# A minibinder against pseudouridine synthase C

The starting design is a 66-residue, mostly helical minibinder. Its target is ribosomal large subunit pseudouridine synthase C from Chlamydiota, and the sequence used may represent a single domain.

Target sequence: MQIIFSDNHVLVVMKPAGLSTQPHYPIKDNLTDLAKAWVKKEYKKPGEVYLECIHRLDKPVSGLVLFARTSKALTRLQQSMREKQMSKTYFAWVETSENLKTLKQLEHTLTHVNHRAKIVKSNHIQGKLAQLEYSIIAEKGDFSLVKIKLHTGRYHQIRVQFSAIGSPVLGDVKYGSKKHLPKQKIALHHACMSFPHPITQEVIACEGMLSDWQELF

Starting binder: MSVDERLAELLQSAENRAEYRYLLQLARIRDAPPGFRERLRELYAGASPAERRRFEEEREEVRRIF

Computed backbone of the complex, before any changes:
């Protein structure tokens, strides 16, 4: 497990694709339990370890995950997220489309039903606004590499929003990709984030790329 | 410089390093697509002296790994 930043209040780790962020019965392996074991060993904790994720990544998605090590840190980090003081940058390979080349921002209203995000009308009672912006930074064959800045963090947001414009994430068959990738991966990676430290208020800016990212091609 | 401006600069620098490293890793793939080299040049040309030194370190590390 790769540690990106650690102190008494926060922990940032790199989640590999194919690993759940939180416990999900009956699957034993998840990032939160691995991170608790690391904290217990590294900080020589005699009892149970408090560790709560601020956000989650989907099982097939790789990248940075932020944890709070105390309930005070959790409350403050959640507040920072609500106040839009956190920034999150993803990279993804998506199928190229005409809509991808002309749009620079995506805005939809999403719901979450039965482990799937759906685009709904803007006045839907259960709908929540989903916003992101992106730029195309490279192309290969029928695929484009996009850099994505999230403005919201809705369930499967990137996956459903890019699918909706004809540009599903590579490997994301659930949302219309033409092929699977090994180990149930999709070509979506949370590479950069920033947030105010919950105690000191100093900005923490983190980055991380997995060496196995290039295996997608 | 305001706090908000400092936050934007720190994130932009981290994004630039991540993009540069990612493109370097992709450049080791045979038949690298058009535009990778141009984007790498753009990132380097727009970088501060400190960022350029960091980019050179990343390039050397990618060579050692691959």
């Amino acid at each position: 497990m790769q540690i990106i930043f650690s102190d008494n209040h926060v922990l940032v780790v790199m989640k590999p694709a194919g690993l759940s962020t939180q416990p999900h019965y009956p699957i034993k392996d998840n990032l939160t339990d691995l991170a608790k074991a690391w904290v217990k060993k590294e900080y020589k904790k005699p009892g149970e370890v408090y560790l709560e994720c601020i956000h989650r990544l989907d099982k097939p998605v790789s990248g940075l995950v932020l944890f709070a090590r105390t309930s005070k840190a959790l409350t403050r980090l959640q507040q920072s997220m609500r106040e839009k003081q956190m920034s999150k940058t993803y990279f993804a390979w998506v199928e190229t489309s005409e809509n991808l080349k002309t749009l620079k921002q995506l805005e939809h209203t999403l719901t979450h039903v039965n482990h799937r995000a759906k685009i709904v009308k803007s006045n839907h009672i259960q709908g929540k606004l989903a916003q992101l912006e992106y730029s195309i930074i490279a192309e290969k064959g029928d695929f484009s590499l996009v850099k994505i800045k999230l403005h919201t963090g809705r369930y499967h947001q990137i996956r459903v929003q890019f699918s909706a414009i004809g540009s599903p994430v590579l490997g994301d068959v659930k949302y219309g990709s033409k092929k699977h990738l090994p180990k149930q991966k999709i070509a979506l990676h949370h590479a950069c984030m920033s947030f105010p430290h919950p105690i000191t208020q100093e900005v923490i800016a983190c980055e991380g790329m997995l060496s196995d990212w290039q295996e997608l091609f | 410089m305001s706090v908000d401006e400092r936050l934007a600069e720190l994130l932009q620098s981290a994004e630039n390093r991540a993009e540069y490293r990612y493109l370097l890793q992709l450049a080791r793939i045979r038949d690298a697509p058009p535009g990778f080299r141009e984007r790498l040049r753009e990132l380097y040309a727009g970088a501060s002296p400190a960022e350029r030194r960091r980019f050179e370190e990343e390039r050397e590390e990618v060579r050692r790994i691959f």

This binder has no well-defined position on the target, so its contacts cannot be assigned. All structures and binding outcomes here are computational predictions, and none has been tested by experiment. Each mutant is made from the best design so far, called the reference, and is compared with it.

## Q12F and L26M

Two replacements in the binder's first helix turn polar Gln12 into an aromatic residue and Leu26 into a more flexible methionine. Neither original residue has an assignable partner. The mutant scores below the reference. Its placement is also uncertain, so contacts cannot explain the result.

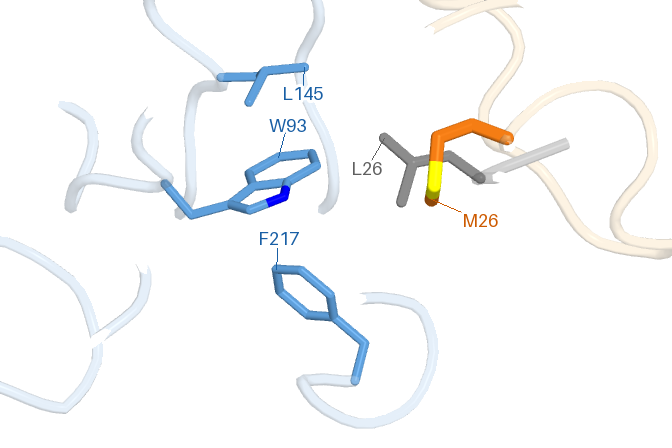
L26M near target Trp93, Leu145 and Phe217, with the old side chain in gray, the new one in orange and target residues in blue. Each close-up shows one of several predicted models, with close polar atoms joined by dashes; only those that persist from model to model count as bonds in the text.

## V3R

Binder Val3, near the beginning of helix 1 and without known contacts, becomes a long, positively charged arginine. Predicted binding is essentially unchanged. The binder still finds no definite position, and the starting design remains the reference.

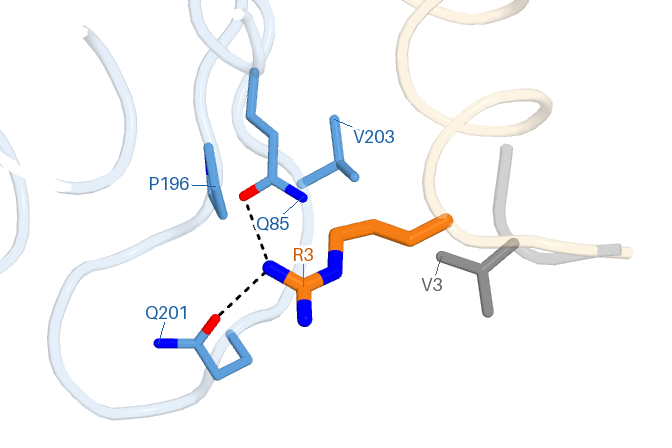
V3R beside target Gln85, Pro196, Gln201 and Val203.

## E19K and R21K

Lysines replace binder Glu19 and Arg21 in helix 1, reversing one charge and preserving the other at sites whose partners are undefined. The result is a predicted loss. Charge reversal is the more drastic change, but the two effects cannot be separated, and there is no reliable complex to inspect.

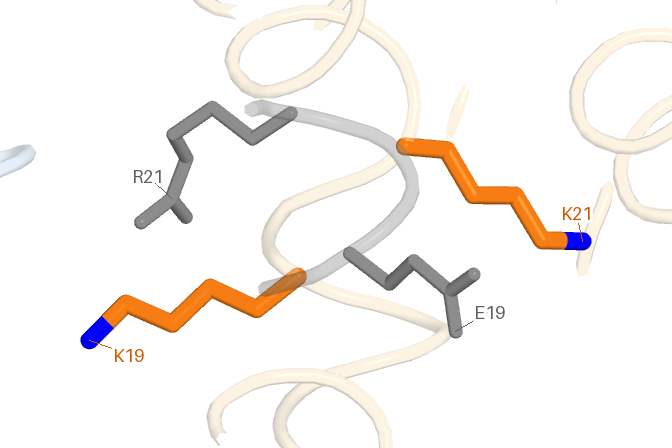
E19K and R21K, with the old binder laid onto the new pose and no target residue close enough to draw.

## L11F and A18E

Also in helix 1, binder Leu11 grows into phenylalanine and Ala18 into glutamate, again with no established contacts. This pair scores below the reference. Added bulk or charge may be responsible, although the mutant's orientation is too uncertain to tell.

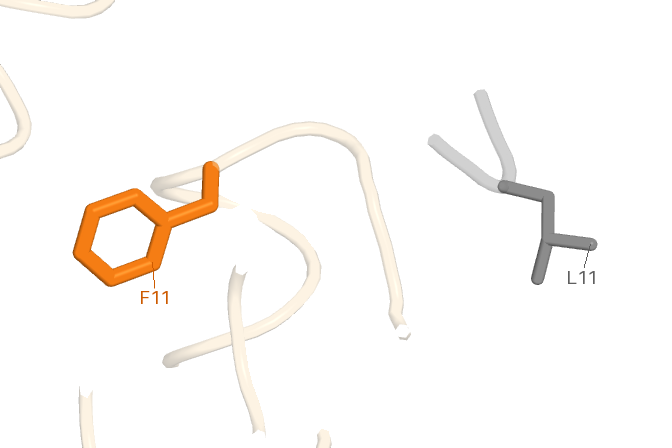
L11F, with the old binder laid onto the new pose and no target residue within drawing range.

## L23I and I29L

Binder Leu23 in helix 1 and Ile29 in the following loop, neither with a known partner, exchange identities. A predicted loss follows, and the placement stays unresolved. Since only branching changes, side-chain shape probably matters at one or both sites.

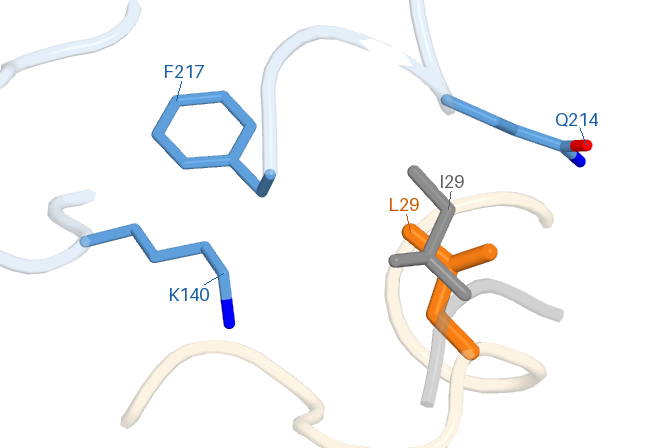
I29L near target Lys140, Gln214 and Phe217.

## R17I

Hydrophobic isoleucine replaces binder Arg17, a helix 1 residue with no assignable contacts. The mutant scores above the starting design and becomes the reference. The binder now takes a definite position, with Ile17 against target Glu207. Although arginine might seem the natural partner for glutamate, a compact side chain may fit better along the nonpolar stem of this strand residue.

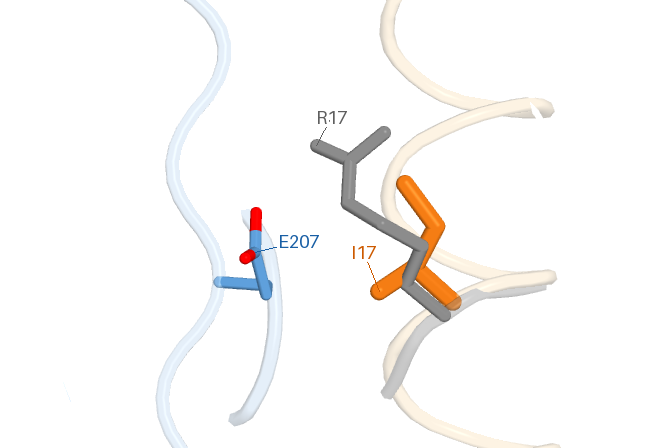
R17I next to target Glu207.

## Y22F

Binder Tyr22, in helix 1, rests against target Met209 and Trp213. Phenylalanine keeps its ring and removes its hydroxyl. The replacement brings a predicted loss, and the binder's position becomes uncertain again. This suggests that the hydroxyl has a polar role, even among largely hydrophobic neighbours.

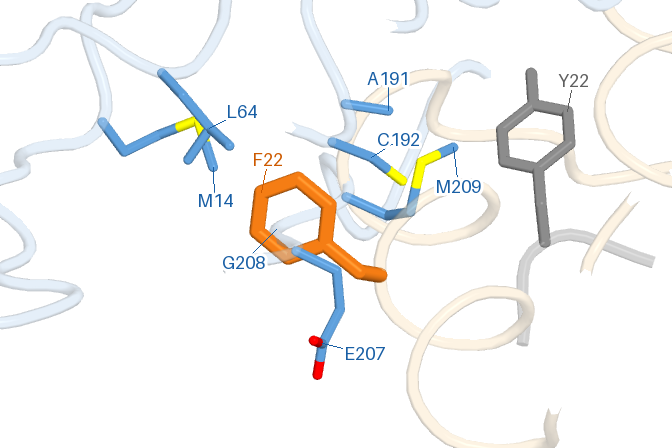
Y22F laid onto the reference pose, with target residues including Cys192, Glu207 and Met209.

## A14E

The methyl group of binder Ala14, in helix 1, touches target Cys192. With glutamate in its place, the mutant scores below the reference and cannot be placed reliably. A close approach between helix and strand probably leaves little room for a longer, charged side chain.

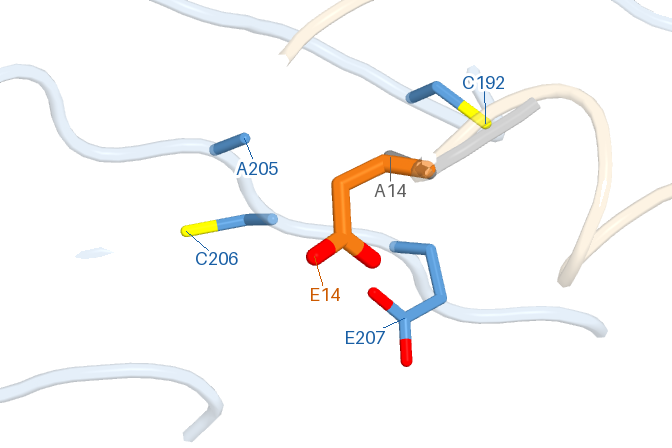
A14E laid onto the reference pose, near target Cys192, Ala205, Cys206 and Glu207.

## D4R

Binder Asp4, early in helix 1, makes no persistent contact with the target. Reversing its charge with arginine gives a large predicted gain, and D4R joins R17I in the reference.

Arg4 has no steady partner either. The new contacts arise in a distant binder loop, where Asp31 forms a backbone hydrogen bond to target Lys140 and Pro33 leans on the same lysine. The effect appears indirect, perhaps through longer-range electrostatics or a shift in how the helix sits.

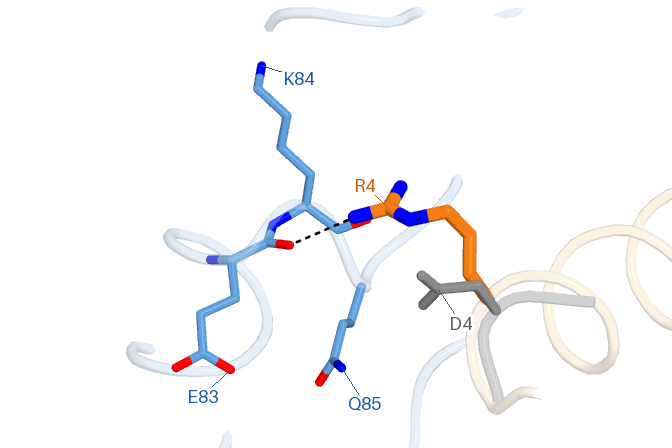
D4R with target Glu83, Lys84 and Gln85.

## A14N and F66S

Asparagine replaces binder Ala14, opposite target Cys192, while serine replaces the terminal Phe66, which touches target Ser211 and Gln214. The mutant scores far below the reference.

Asn14 meets target Ala205 instead, and Ser66 holds no lasting contact. Binder Gln25 and Phe36 gain contacts, but Arg6 leaves target Val203, and Leu7 leaves target Ser194 and Phe195. Crowding at position 14 may lift the start of the helix, though the missing aromatic ring could also contribute.

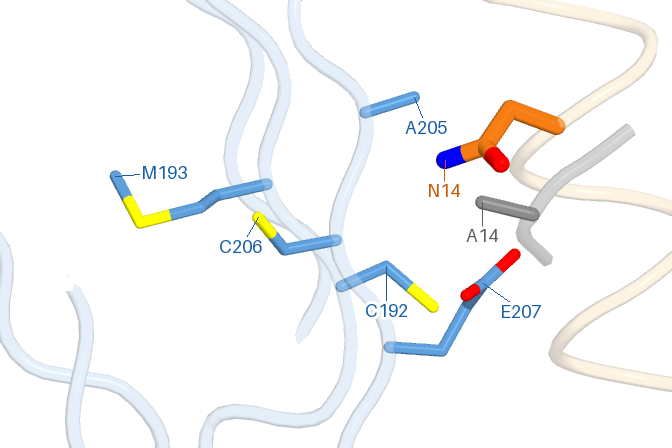
A14N among target Cys192, Met193, Ala205, Cys206 and Glu207.

## L7I

Binder Leu7, in helix 1, nestles among target Gln85, Ser194, Phe195 and Val203 and makes a backbone hydrogen bond to Ser194. Changing it to isoleucine causes a large predicted loss and leaves the complex ill-defined. The two residues are isomers, so the likely cause is shape: branching next to the backbone may suit both the site and the helix less well.

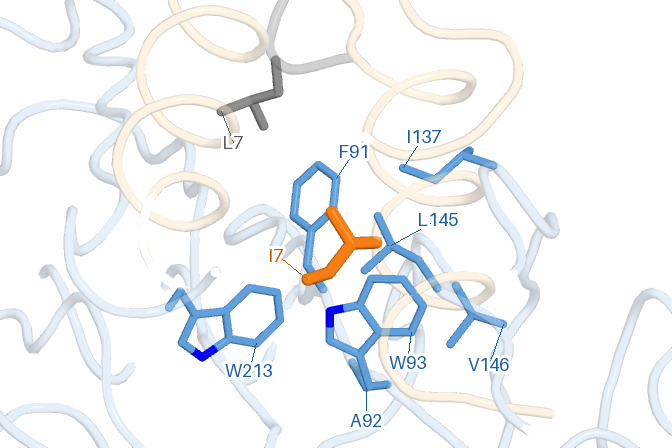
L7I laid onto the reference pose, with target residues including Phe91, Trp93 and Leu145.

## R6K and E15D

Both of these helix 1 replacements preserve charge. Binder Arg6 touches target Val203, while Glu15 hydrogen-bonds to target Thr89, contacts Cys192 and forms salt bridges with Lys147 and Lys149. The pair scores far below the reference.

Lys6 has no steady partner. Asp15 keeps Thr89 and Lys149 but loses Lys147 and Cys192. Elsewhere, binder Ile17 parts from target Glu207, and binder Tyr22 trades its Trp93 hydrogen bond and Leu145 contact for target Phe91. Aspartate's shorter reach is a plausible cause, although R6K may share responsibility.

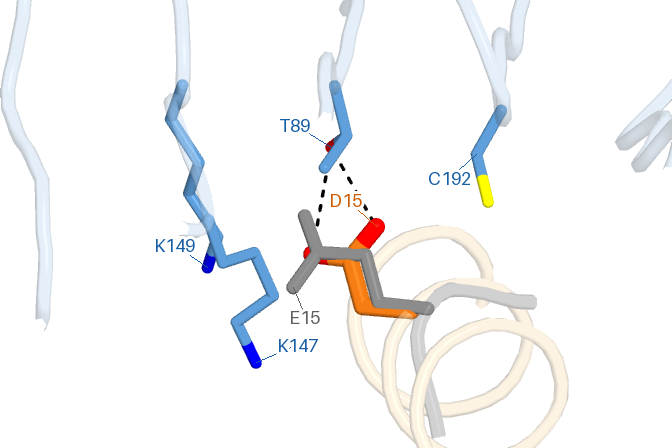
E15D with target Thr89, Lys147, Lys149 and Cys192.

## R4K and L26E

In helix 1, binder Arg4, which lacks a regular partner, becomes lysine, and Leu26, which grazes target Leu145, becomes glutamate. The predicted loss is large, and no definite orientation survives. A carboxylate beside a hydrophobic surface is probably costly, but position 4 is also sensitive and cannot be dismissed.

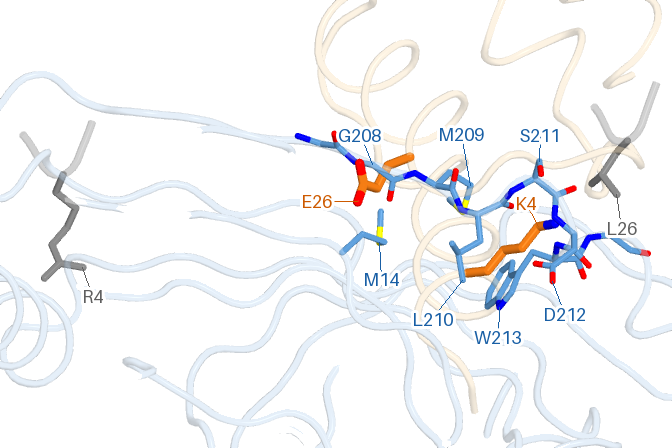
L26E and R4K laid onto the reference pose, with target residues including Met209, Trp213 and Gln214.

## R54N

From helix 3, binder Arg54 forms a salt bridge with target Glu207. The mutant carrying asparagine here scores far below the reference and has no dependable placement. A short, neutral amide cannot supply the ion pair, which likely helps to hold the binder in position.

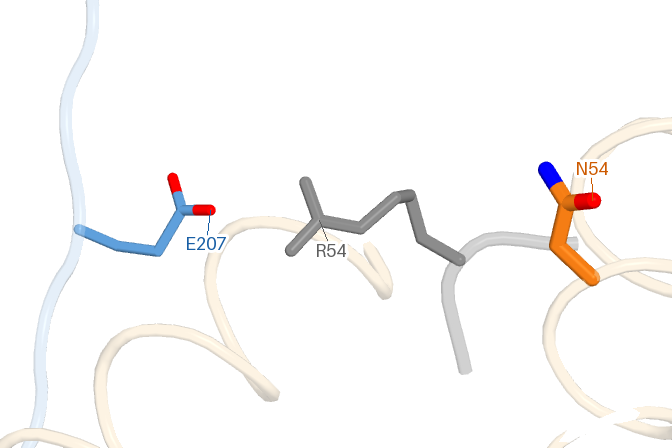
R54N laid onto the reference pose, beside target Glu207.

## R54E

Glutamate now replaces the same arginine, reversing the charge that faces target Glu207. This too is a large predicted loss, with the binder's position unresolved. Repulsion may contribute, but the asparagine result suggests that removing the arginine is damaging enough.

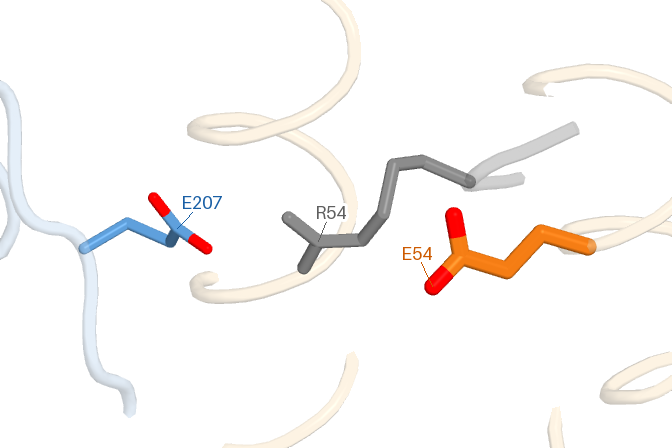
R54E laid onto the reference pose, beside target Glu207.

## A14F

Phenylalanine offers a broad hydrophobic surface where binder Ala14 meets target Cys192. The mutant scores far below the reference and loses its defined position. Charged, polar and aromatic replacements here all accompany losses, which points to size as the likely constraint.

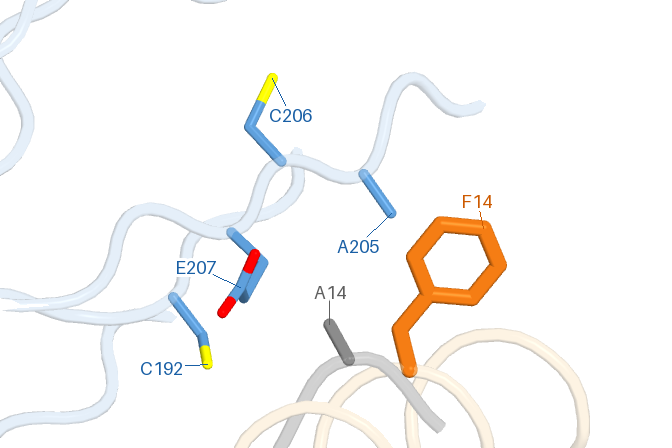
A14F near target Cys192, Ala205, Cys206 and Glu207.

## V3R and L10A

In helix 1, arginine replaces binder Val3, which only brushes target Gln85 and Pro196, and alanine replaces Leu10, which lies against target Val203. The result is a predicted gain, and both replacements enter the reference.

Arg3 hydrogen-bonds to target Gln85 and Gln201 and rests on Pro196, while Ala10 just reaches target Val203 and Ala205. Binder Gln25 gains contacts with target Ser211 and Gln214, including a hydrogen bond to the latter, and binder Arg6 leaves Val203. The new hydrogen bonds offer a reasonable explanation. However, V3R alone makes little difference in the starting design, so the gain may depend on an already seated helix, on L10A, or on both.

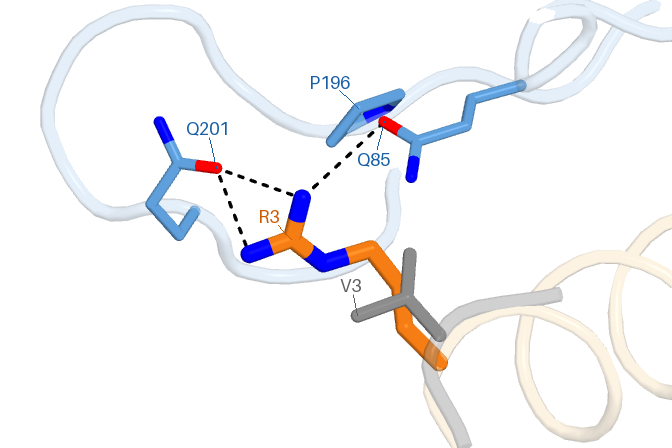
V3R with target Gln85, Pro196 and Gln201.

## L7F

Binder Leu7, now surrounded by target Gln85, Ser194, Phe195, Pro196 and Val203, becomes phenylalanine. This mutant scores below the reference. The ring keeps most of these neighbours but loses Ser194, including the backbone hydrogen bond. Hydrogen bonds from binder Arg3 to target Gln85 and from binder Gln25 to target Gln214 also disappear, as does the packing of binder Tyr22 against target Trp93. The larger ring may prop the helix away from the surface.

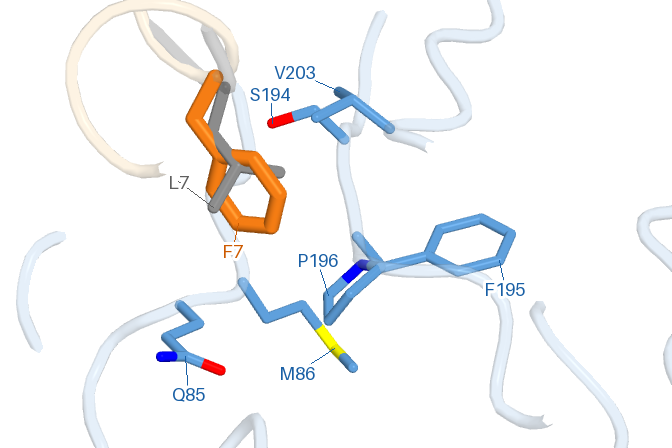
L7F among target Gln85, Ser194, Phe195, Pro196 and Val203.

## The design with V3R, D4R, L10A and R17I

The best design carries these four replacements. It scores far above the start, and its interface is predicted with confidence.

Final binder: MSRRERLAEALQSAENIAEYRYLLQLARIRDAPPGFRERLRELYAGASPAERRRFEEEREEVRRIF

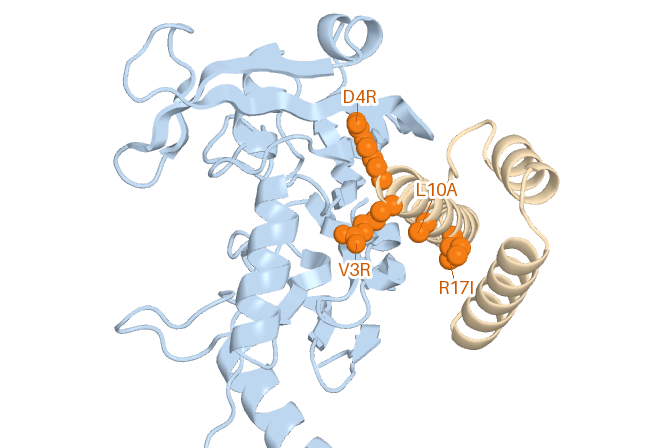
The final complex, with the target in pale blue, the binder in pale orange and side chains that differ from the start as orange spheres.

## What this target wants from a binder

The predictions favor a long helix laid across the target's strands, with closely fitted side chains. Binder position 7 prefers leucine against target Ser194, Phe195 and Val203. Position 14 prefers a small alanine over target Cys192, and position 17 does better with isoleucine than arginine beside target Glu207. At position 22, tyrosine supplies a ring for target Leu145 and Met209, along with hydrogen bonds to Trp93 and the Trp213 backbone.

Around this core, the favored polar residues are long. Binder Arg54 pairs with target Glu207, binder Glu15 with target Lys147 and Lys149, and binder Arg3 with target Gln85 and Gln201, although support for the latter two comes from paired replacements. Arginine is also strongly preferred to aspartate at position 4, despite having no steady contact.

The predictions argue against enlarging position 14, changing the branching or bulk of Leu7, removing the Tyr22 hydroxyl or giving up the positive charge at position 54. With less certainty, they also disfavor shortening Glu15, placing an acid at position 26 and removing the ring of Phe66.